# Nanobody variants against a Trichinella FLYWCH-type domain

A phenylalanine displayed on a loop was the landmark of this site on a FLYWCH-type domain-containing protein from Trichinella. The starting nanobody met its ring with CDR1 and CDR2, while CDR3 lay across nearby strands and loops. All structures and outcomes here were computed rather than measured, with each effect judged by comparing predicted interfaces.

Target sequence: MADNLHLVLNNRNNYNLVYEGRVHFLKHTNFEEKQWVCSHVRSGCRGTVYTNLEVSTVSRTEPHAETCTADDSVLYKIEKRNTLKRRAGEETKPVPQIYREESSIASTNVETAGQFPPFKTVKSAMYRSRAKRFS

Starting nanobody: EVQLVESGGGLVQPGGSLTLSCAASGSSIIGYLVAWYRQAPGKKRELVAGINSRRITKYMDSVKGRFTISRDNAKNSVYLQMNSLRAEDTAVYYCAAVHESPRLLGVRYWGQGTLVTVSS

The predicted pose of the binder on its target:
């Protein structure tokens, strides 16, 4: 793959773009490209990524603020959070059991064991996903 | 999911006119940016004209003044009126749609194409 572009779902089922350790929101789609702005735009970061319409290549970028630090593990953390939410919403197992199963899998790889999200940071999202089964 | 079917292609003499239609089904095209592309033998596929959900349009330079794109959301269709056709307009024309909302990203829907031949 020529570009490190990754689309991830957020809590509202909108796609965000993860690129070079930072999360971006879709701001605009024109006839040639999509404009993605840094998730910290409200804090003053003007980082921007322009992609083609299929979100497979980057055409140009604008730099992030000096205070906007990249996190090389952010994609992994988001993907694991989304997996935990999906399982909580689809399965009947207790939420703590789902968490232990996924955490145990992550601990078998030394590079991922320290990056797996703590339960306290995903607990509410998992239970909210479980609760949607009743609405 | 949107399915797109193009129609209206055919053989026409230079200076003639054709109207291409892109009929959508499966979902409404409201919220979609829809565009016509063309591909001649041995060439890359190129954007010909586009129209977004607010009816803002764009045209490649070589077709400005000759081609007109329009949309009819009630008929779930997009049209390309092609006038003053030239031999270099000969190509397979494809309709494509992409949703503008971040909820429906990463998928561009394509039709099967309709052949336009301009020759005397």
């Amino acid at each position: 793959m020529a570009d490190n572009l990754h689309l991830v779902l957020n809590n509202r089922n909108n796609y965000n773009l993860v690129y070079e350790g930072r999360v971006h929101f879709l701001k605009h789609t024109n006839f040639e490209e999509k404009q993605w702005v840094c998730s910290h735009v409200r804090s003053g970061c003007r980082g921007t990524v322009y992609t083609n319409l299929e979100v497979s290549t980057v055409s140009r970028t604008e730099p992030h603020a000096e205070t906007c630090t990249a996190d090389d593990s952010v994609l992994y953390k988001i993907e694991k959070r989304n997996t935990l939410k999906r399982r909580a919403g689809e399965e009947t197992k207790p939420v703590p059991q789902i968490y232990r199963e996924e955490s145990s899998i992550a601990s078998t790889n030394v590079e991922t064991a320290g990056q797996f999200p703590p339960f306290k940071t995903v607990k509410s999202a998992m239970y909210r996903s479980r609760a949607k089964r009743f609405s | 999911e949107v399915q797109l079917v193009e129609s209206g292609g055919g053989l026409v003499q230079p200076g003639g006119s054709l109207t291409l239609s892109c009929a959508a089904s499966g979902s409404s095209i409201i919220g979609y940016l829809v565009a016509w592309y063309r591909q001649a033998p041995g060439k890359k596929r190129e954007l010909v004209a586009g129209i977004n959900s607010r009816r803002i349009t764009k045209y490649m330079d070589s077709v400005k003044g000759r081609f007109t794109i329009s949309r009819d959301n009630a008929k779930n269709s997009v049209y390309l009126q092609m006038n003053s056709l030239r031999a270099e307009d000969t190509a397979v024309y494809y309709c494509a749609a992409v949703h503008e909302s971040p909820r429906l990203l990463g998928v561009r829907y394509w039709g099967q194409g309709t052949l336009v031949t301009v020759s005397s």

Numbering runs sequentially along each chain and follows no antibody scheme. Each variant was compared with its parent sequence, the best design up to that point.

## 1. Glu100Ser and Pro102Met

Combining Glu100Ser and Pro102Met in CDR3 reduced predicted binding, and neither was kept. Pro102 had rested against the target's Asn14 and Leu26 and shared a backbone hydrogen bond with Tyr15, while Glu100 only grazed Leu26 and Thr29. The variant could not be placed reliably on the target. Proline's rigid ring may have held the loop in shape for backbone pairing, although the two mutations cannot be separated here.

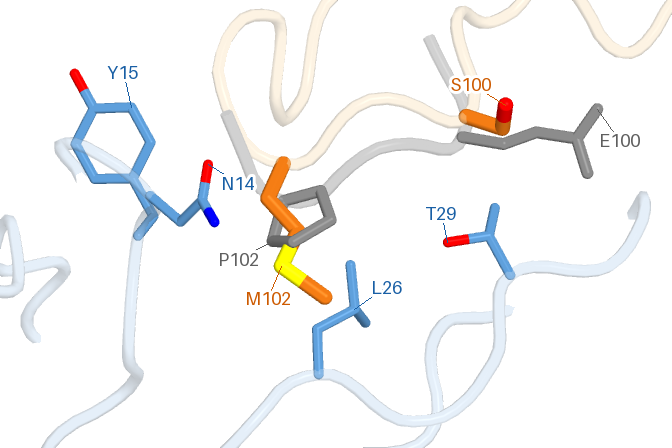
Pro102Met and Glu100Ser, with old side chains in gray, new ones in orange, and target Asn14, Tyr15, Leu26 and Thr29 in blue. Throughout, dashed lines are the polar contacts of just the one model drawn; the text counts only contacts that most of the models share.

## 2. Leu33Ser and Asn52Phe

The variant carrying Leu33Ser in CDR1 and Asn52Phe in CDR2 came out behind in the prediction and was dropped. Both original residues had leaned on the target's Phe31, the landmark ring, and Leu33 also met Asn30. No dependable complex emerged. Serine may have removed nonpolar cover, or the added phenylalanine may have crowded the loop.

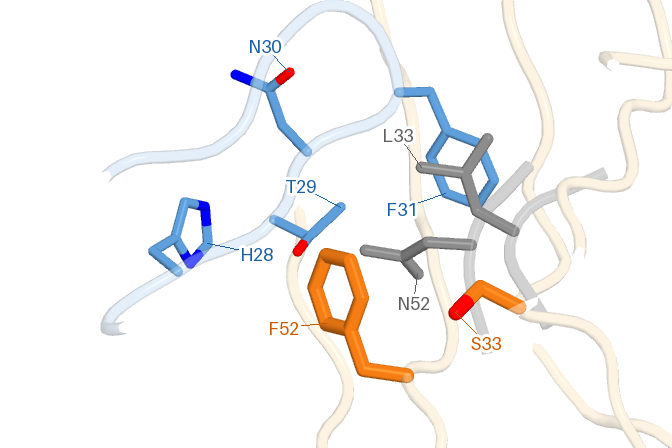
Leu33Ser and Asn52Phe beside target His28, Thr29, Asn30 and Phe31.

## 3. Glu100Val

Glu100Val left predicted binding essentially unchanged, so the parent sequence stayed. Valine settled against the target's Thr29, which glutamate had only brushed. This suggests that the negative charge was dispensable, and that a closer contact need not bring a net gain.

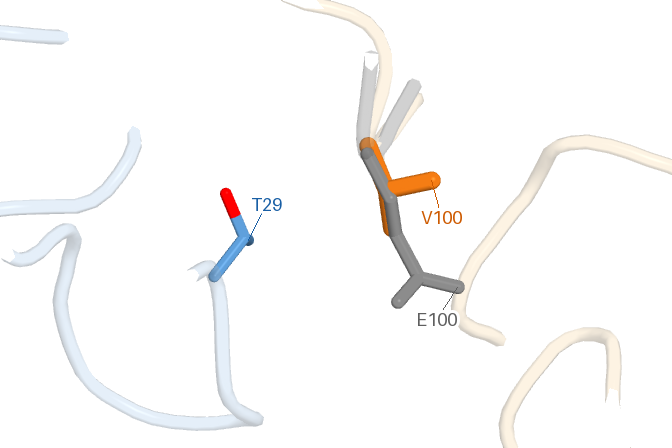
Glu100Val next to target Thr29.

## 4. Arg108Asn

Arg108Asn, late in CDR3, was expected to hurt binding and was set aside. Arginine had lain against the target's Leu53 and Glu54, forming a salt bridge with the latter. The variant's position was uncertain, but a short, neutral asparagine cannot supply that charge pairing, which plausibly explains the loss.

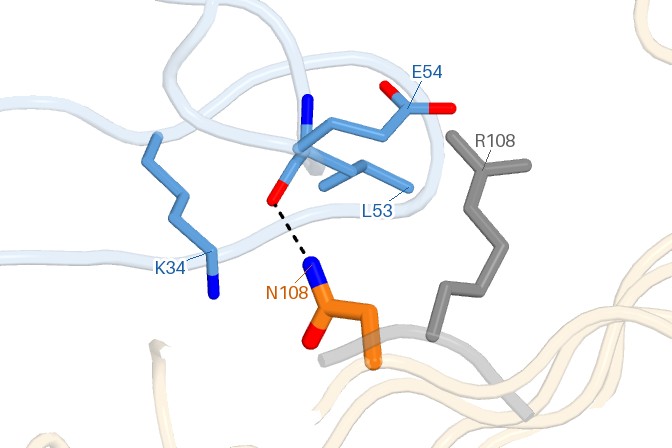
Arg108Asn with target Lys34, Leu53 and Glu54.

## 5. Leu105Val and Val107Leu

Together, Leu105Val and Val107Leu in CDR3 gave a large predicted gain, and both entered the parent sequence. Leu105 had occupied a largely hydrophobic patch formed by the target's Leu7, Tyr15, Lys34 and Trp36. Valine kept those contacts except Lys34, while position 107 had no consistent target partner before or after.

The compact, branched valine may have suited the patch better, or Leu107 may have supported the loop from within the nanobody. The contacts do not reveal which mutation mattered.

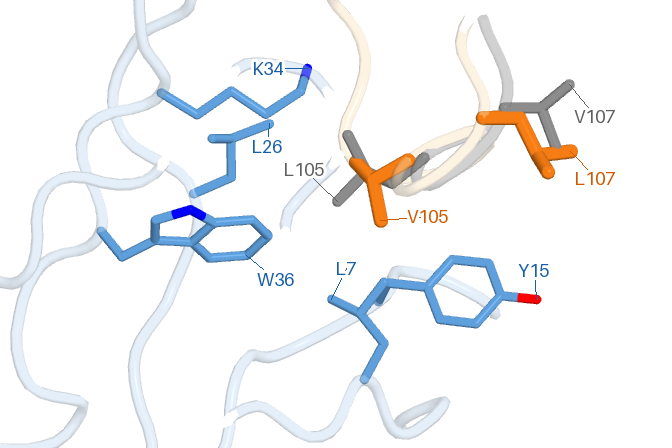
Leu105Val and Val107Leu with target Leu7, Tyr15, Leu26, Lys34 and Trp36.

## 6. Ile51Leu

With Ile51Leu in CDR2, predicted binding was reduced, so isoleucine remained. Either side chain merely skimmed the target's Phe31, leaving the loss unexplained by contacts.

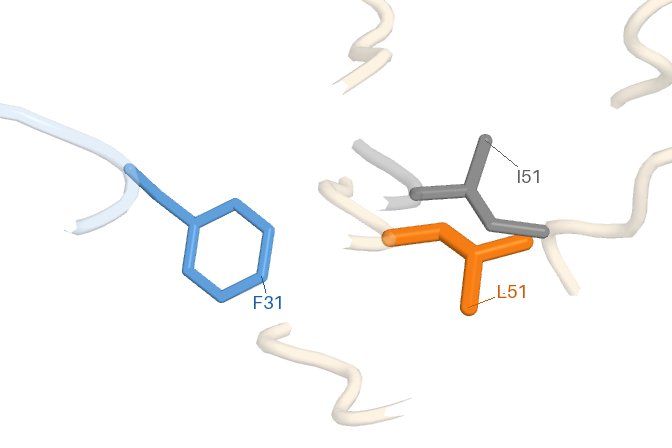
Ile51Leu near target Phe31.

## 7. Arg103Lys and Arg108Ser

The CDR3 pair Arg103Lys and Arg108Ser came out far behind in the prediction and was discarded. Lys103 preserved the hydrogen bond to the backbone of target Arg12 and added one to Asn14. Ser108, however, lost the salt bridge to target Glu54 and the contact with Leu53.

Elsewhere, the nanobody's Tyr37 gained a hydrogen bond to the backbone of target Phe31, and its Leu47 and Val105 met target Glu32 and Lys34, respectively. Its Glu100 no longer rested on target Thr29. The new contacts evidently did not compensate. Given the result for Arg108Asn, the missing salt bridge is the likeliest cause, though Lys103 was never tested alone.

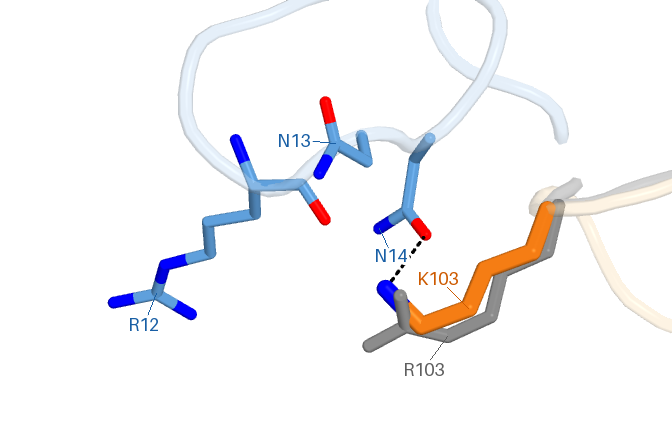
Arg103Lys beside target Arg12, Asn13 and Asn14.

## 8. Leu33Val

Leu33Val in CDR1 brought a large predicted loss and was not retained. Leucine had covered the target's Asn30 and Phe31, whereas the valine variant had no trustworthy placement. Valine is also hydrophobic but one carbon shorter, so this position appeared to depend on leucine's reach and shape.

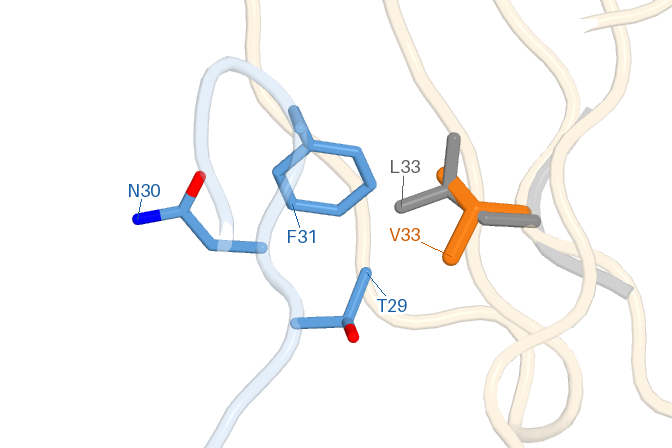
Leu33Val with target Thr29, Asn30 and Phe31.

## 9. Leu104Ile

Leu104Ile in CDR3 improved predicted binding and joined the parent sequence. Neither residue made lasting contact with the target, so the interface offers no direct explanation. Isoleucine branches closer to the backbone and may have favored a useful loop conformation.

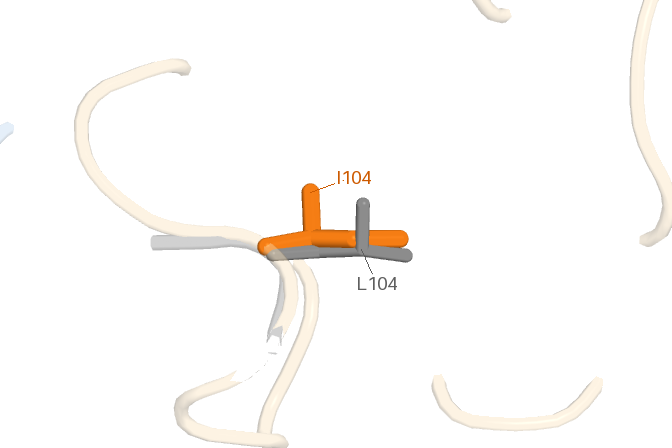
Leu104Ile, with no target residue near enough to be drawn.

## 10. Glu100Tyr

Glu100Tyr was expected to hurt binding severely, and glutamate stayed. In the parent sequence, this CDR3 residue sat against target Thr29; with tyrosine, the complex could not be modelled with confidence. Since valine had been tolerated in an earlier parent, the ring's bulk is a likelier cause than the lost charge.

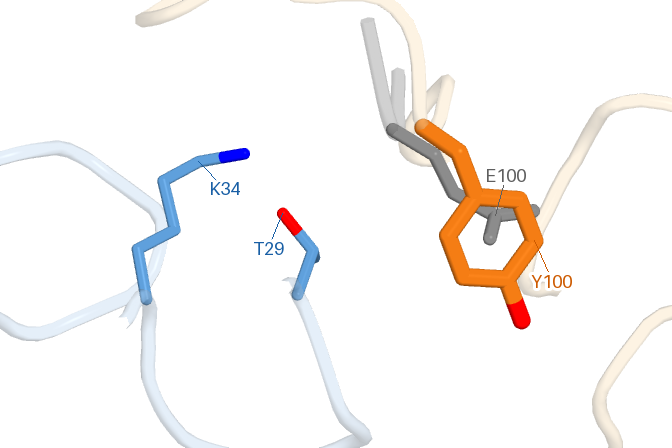
Glu100Tyr alongside target Thr29 and Lys34.

## 11. Gly106Thr

After Gly106Thr in CDR3, predicted binding fell sharply, and the mutation was dropped. Glycine had lightly touched the target's Leu7, Glu54 and Val55, and threonine still grazed Leu7 and Glu54. So small a difference hardly explains the result. Glycine can adopt backbone angles that strain other residues, and the loop may have needed that freedom.

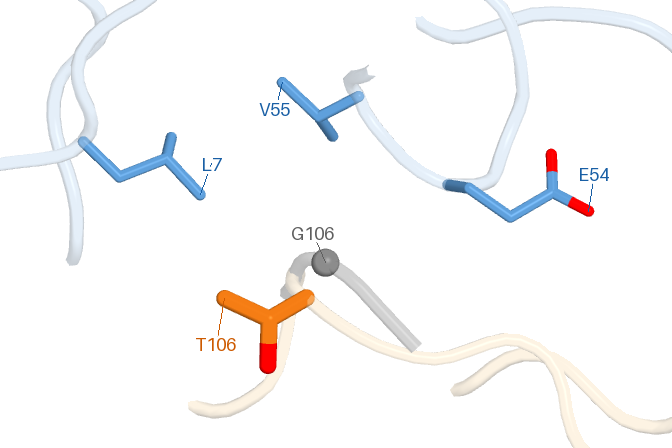
Gly106Thr with target Leu7, Glu54 and Val55.

## 12. Ile56Thr

Ile56Thr in CDR2 came out about level in the prediction and was not carried forward. Both residues made only glancing contact with target Phe31, consistent with a peripheral position that could accept a smaller, more polar side chain.

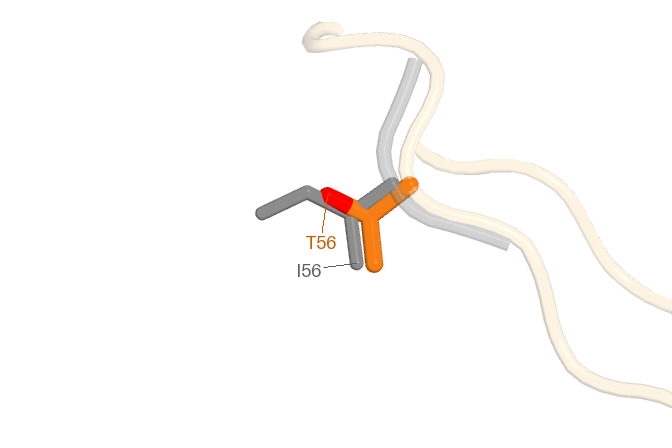
Ile56Thr, with no target residue close enough to appear.

## 13. Lys58Trp and Pro102Ile

Pairing Lys58Trp in CDR2 with Pro102Ile in CDR3 produced a large predicted loss, leaving the parent sequence in place. Lys58 had lain along target Phe31 and formed a salt bridge with Glu32, while Pro102 paired with the backbone of target Tyr15. The variant found no reliable arrangement. Tryptophan lacks lysine's charge and isoleucine lacks proline's ring, so either or both could have been responsible.

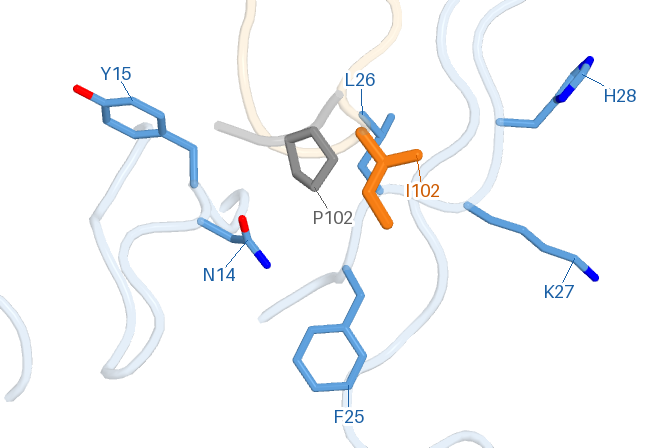
Pro102Ile, laid onto the earlier design's pose, with target Asn14, Tyr15, Phe25, Leu26, Lys27 and His28.

## 14. Leu33Phe and Pro102Tyr

Leu33Phe in CDR1 and Pro102Tyr in CDR3 put the variant far behind in the prediction, and neither was adopted. Leu33 had fitted against target Asn30 and Phe31, and Pro102 against target Asn14 and Leu26. The new complex was too uncertain to read. Aromatic rings may have been too large for these spots, though the pair does not show which cost more.

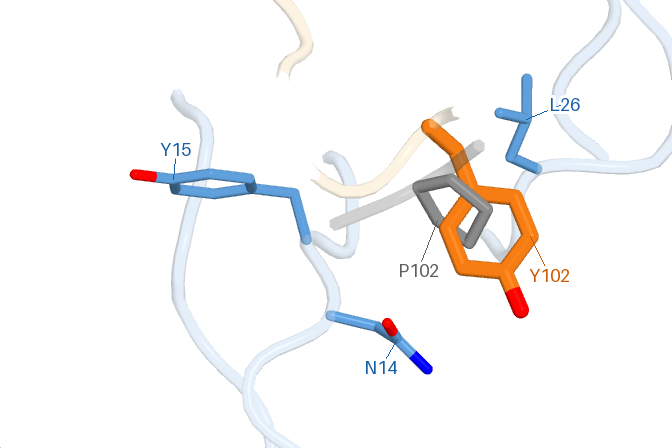
Pro102Tyr with target Asn14, Tyr15 and Leu26.

## 15. Ser101Gly

Ser101Gly in CDR3 was expected to help binding and was kept. Glycine, like serine, only brushed target Leu26, but the nanobody's neighboring Glu100 gained a backbone hydrogen bond to target Thr29. Added flexibility may have let the loop settle against that strand.

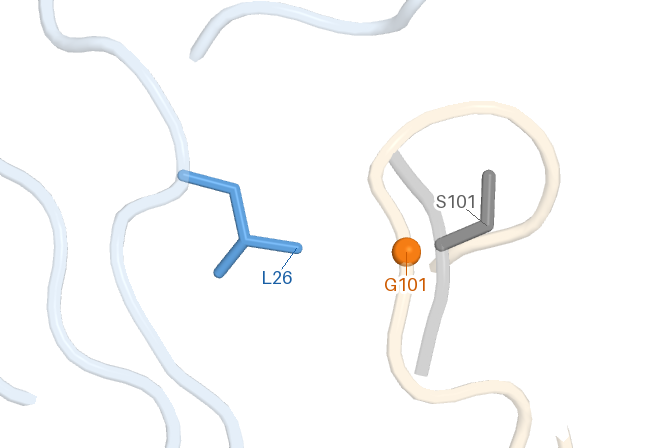
Ser101Gly next to target Leu26.

## The resulting design

The best design combined Ser101Gly, Leu104Ile, Leu105Val and Val107Leu, all in CDR3. It came out far ahead of the start in the prediction, with a confidently modelled interface.

Final sequence: EVQLVESGGGLVQPGGSLTLSCAASGSSIIGYLVAWYRQAPGKKRELVAGINSRRITKYMDSVKGRFTISRDNAKNSVYLQMNSLRAEDTAVYYCAAVHEGPRIVGLRYWGQGTLVTVSS

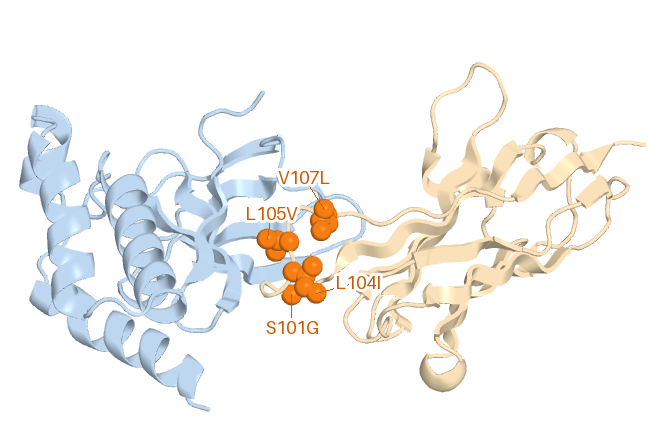
The whole final complex, with the target in pale blue, the nanobody in pale orange and side chains that differ from the start as orange spheres.

## What this target wants from a binder

Around the target's Phe31, the predictions favored leucine at nanobody position 33, where even valine was costly. They also favored long, positive side chains opposite the target's glutamates: Lys58 for Glu32 and Arg108 for Glu54. Only Arg108 had support from a single mutation.

Along the strands, the preferred CDR3 held Pro102 against target Asn14, Tyr15 and Leu26, and a compact hydrophobic Val105 against Leu7 and Tyr15. Its Val98 met target Leu53, while hydrogen bonds involving backbone atoms linked its His99, Glu100 and Arg103 to target Lys34, Thr29 and Arg12, respectively. Residues with little or no target contact mattered too: the predictions preferred glycine at 101 and 106, and isoleucine at 51 and 104.

The predictions argued against shortening Leu33, putting a short neutral residue at 108, or introducing tyrosine at 100 or threonine at 106. Every variant that replaced Pro102 also lost ground, although each carried a second mutation.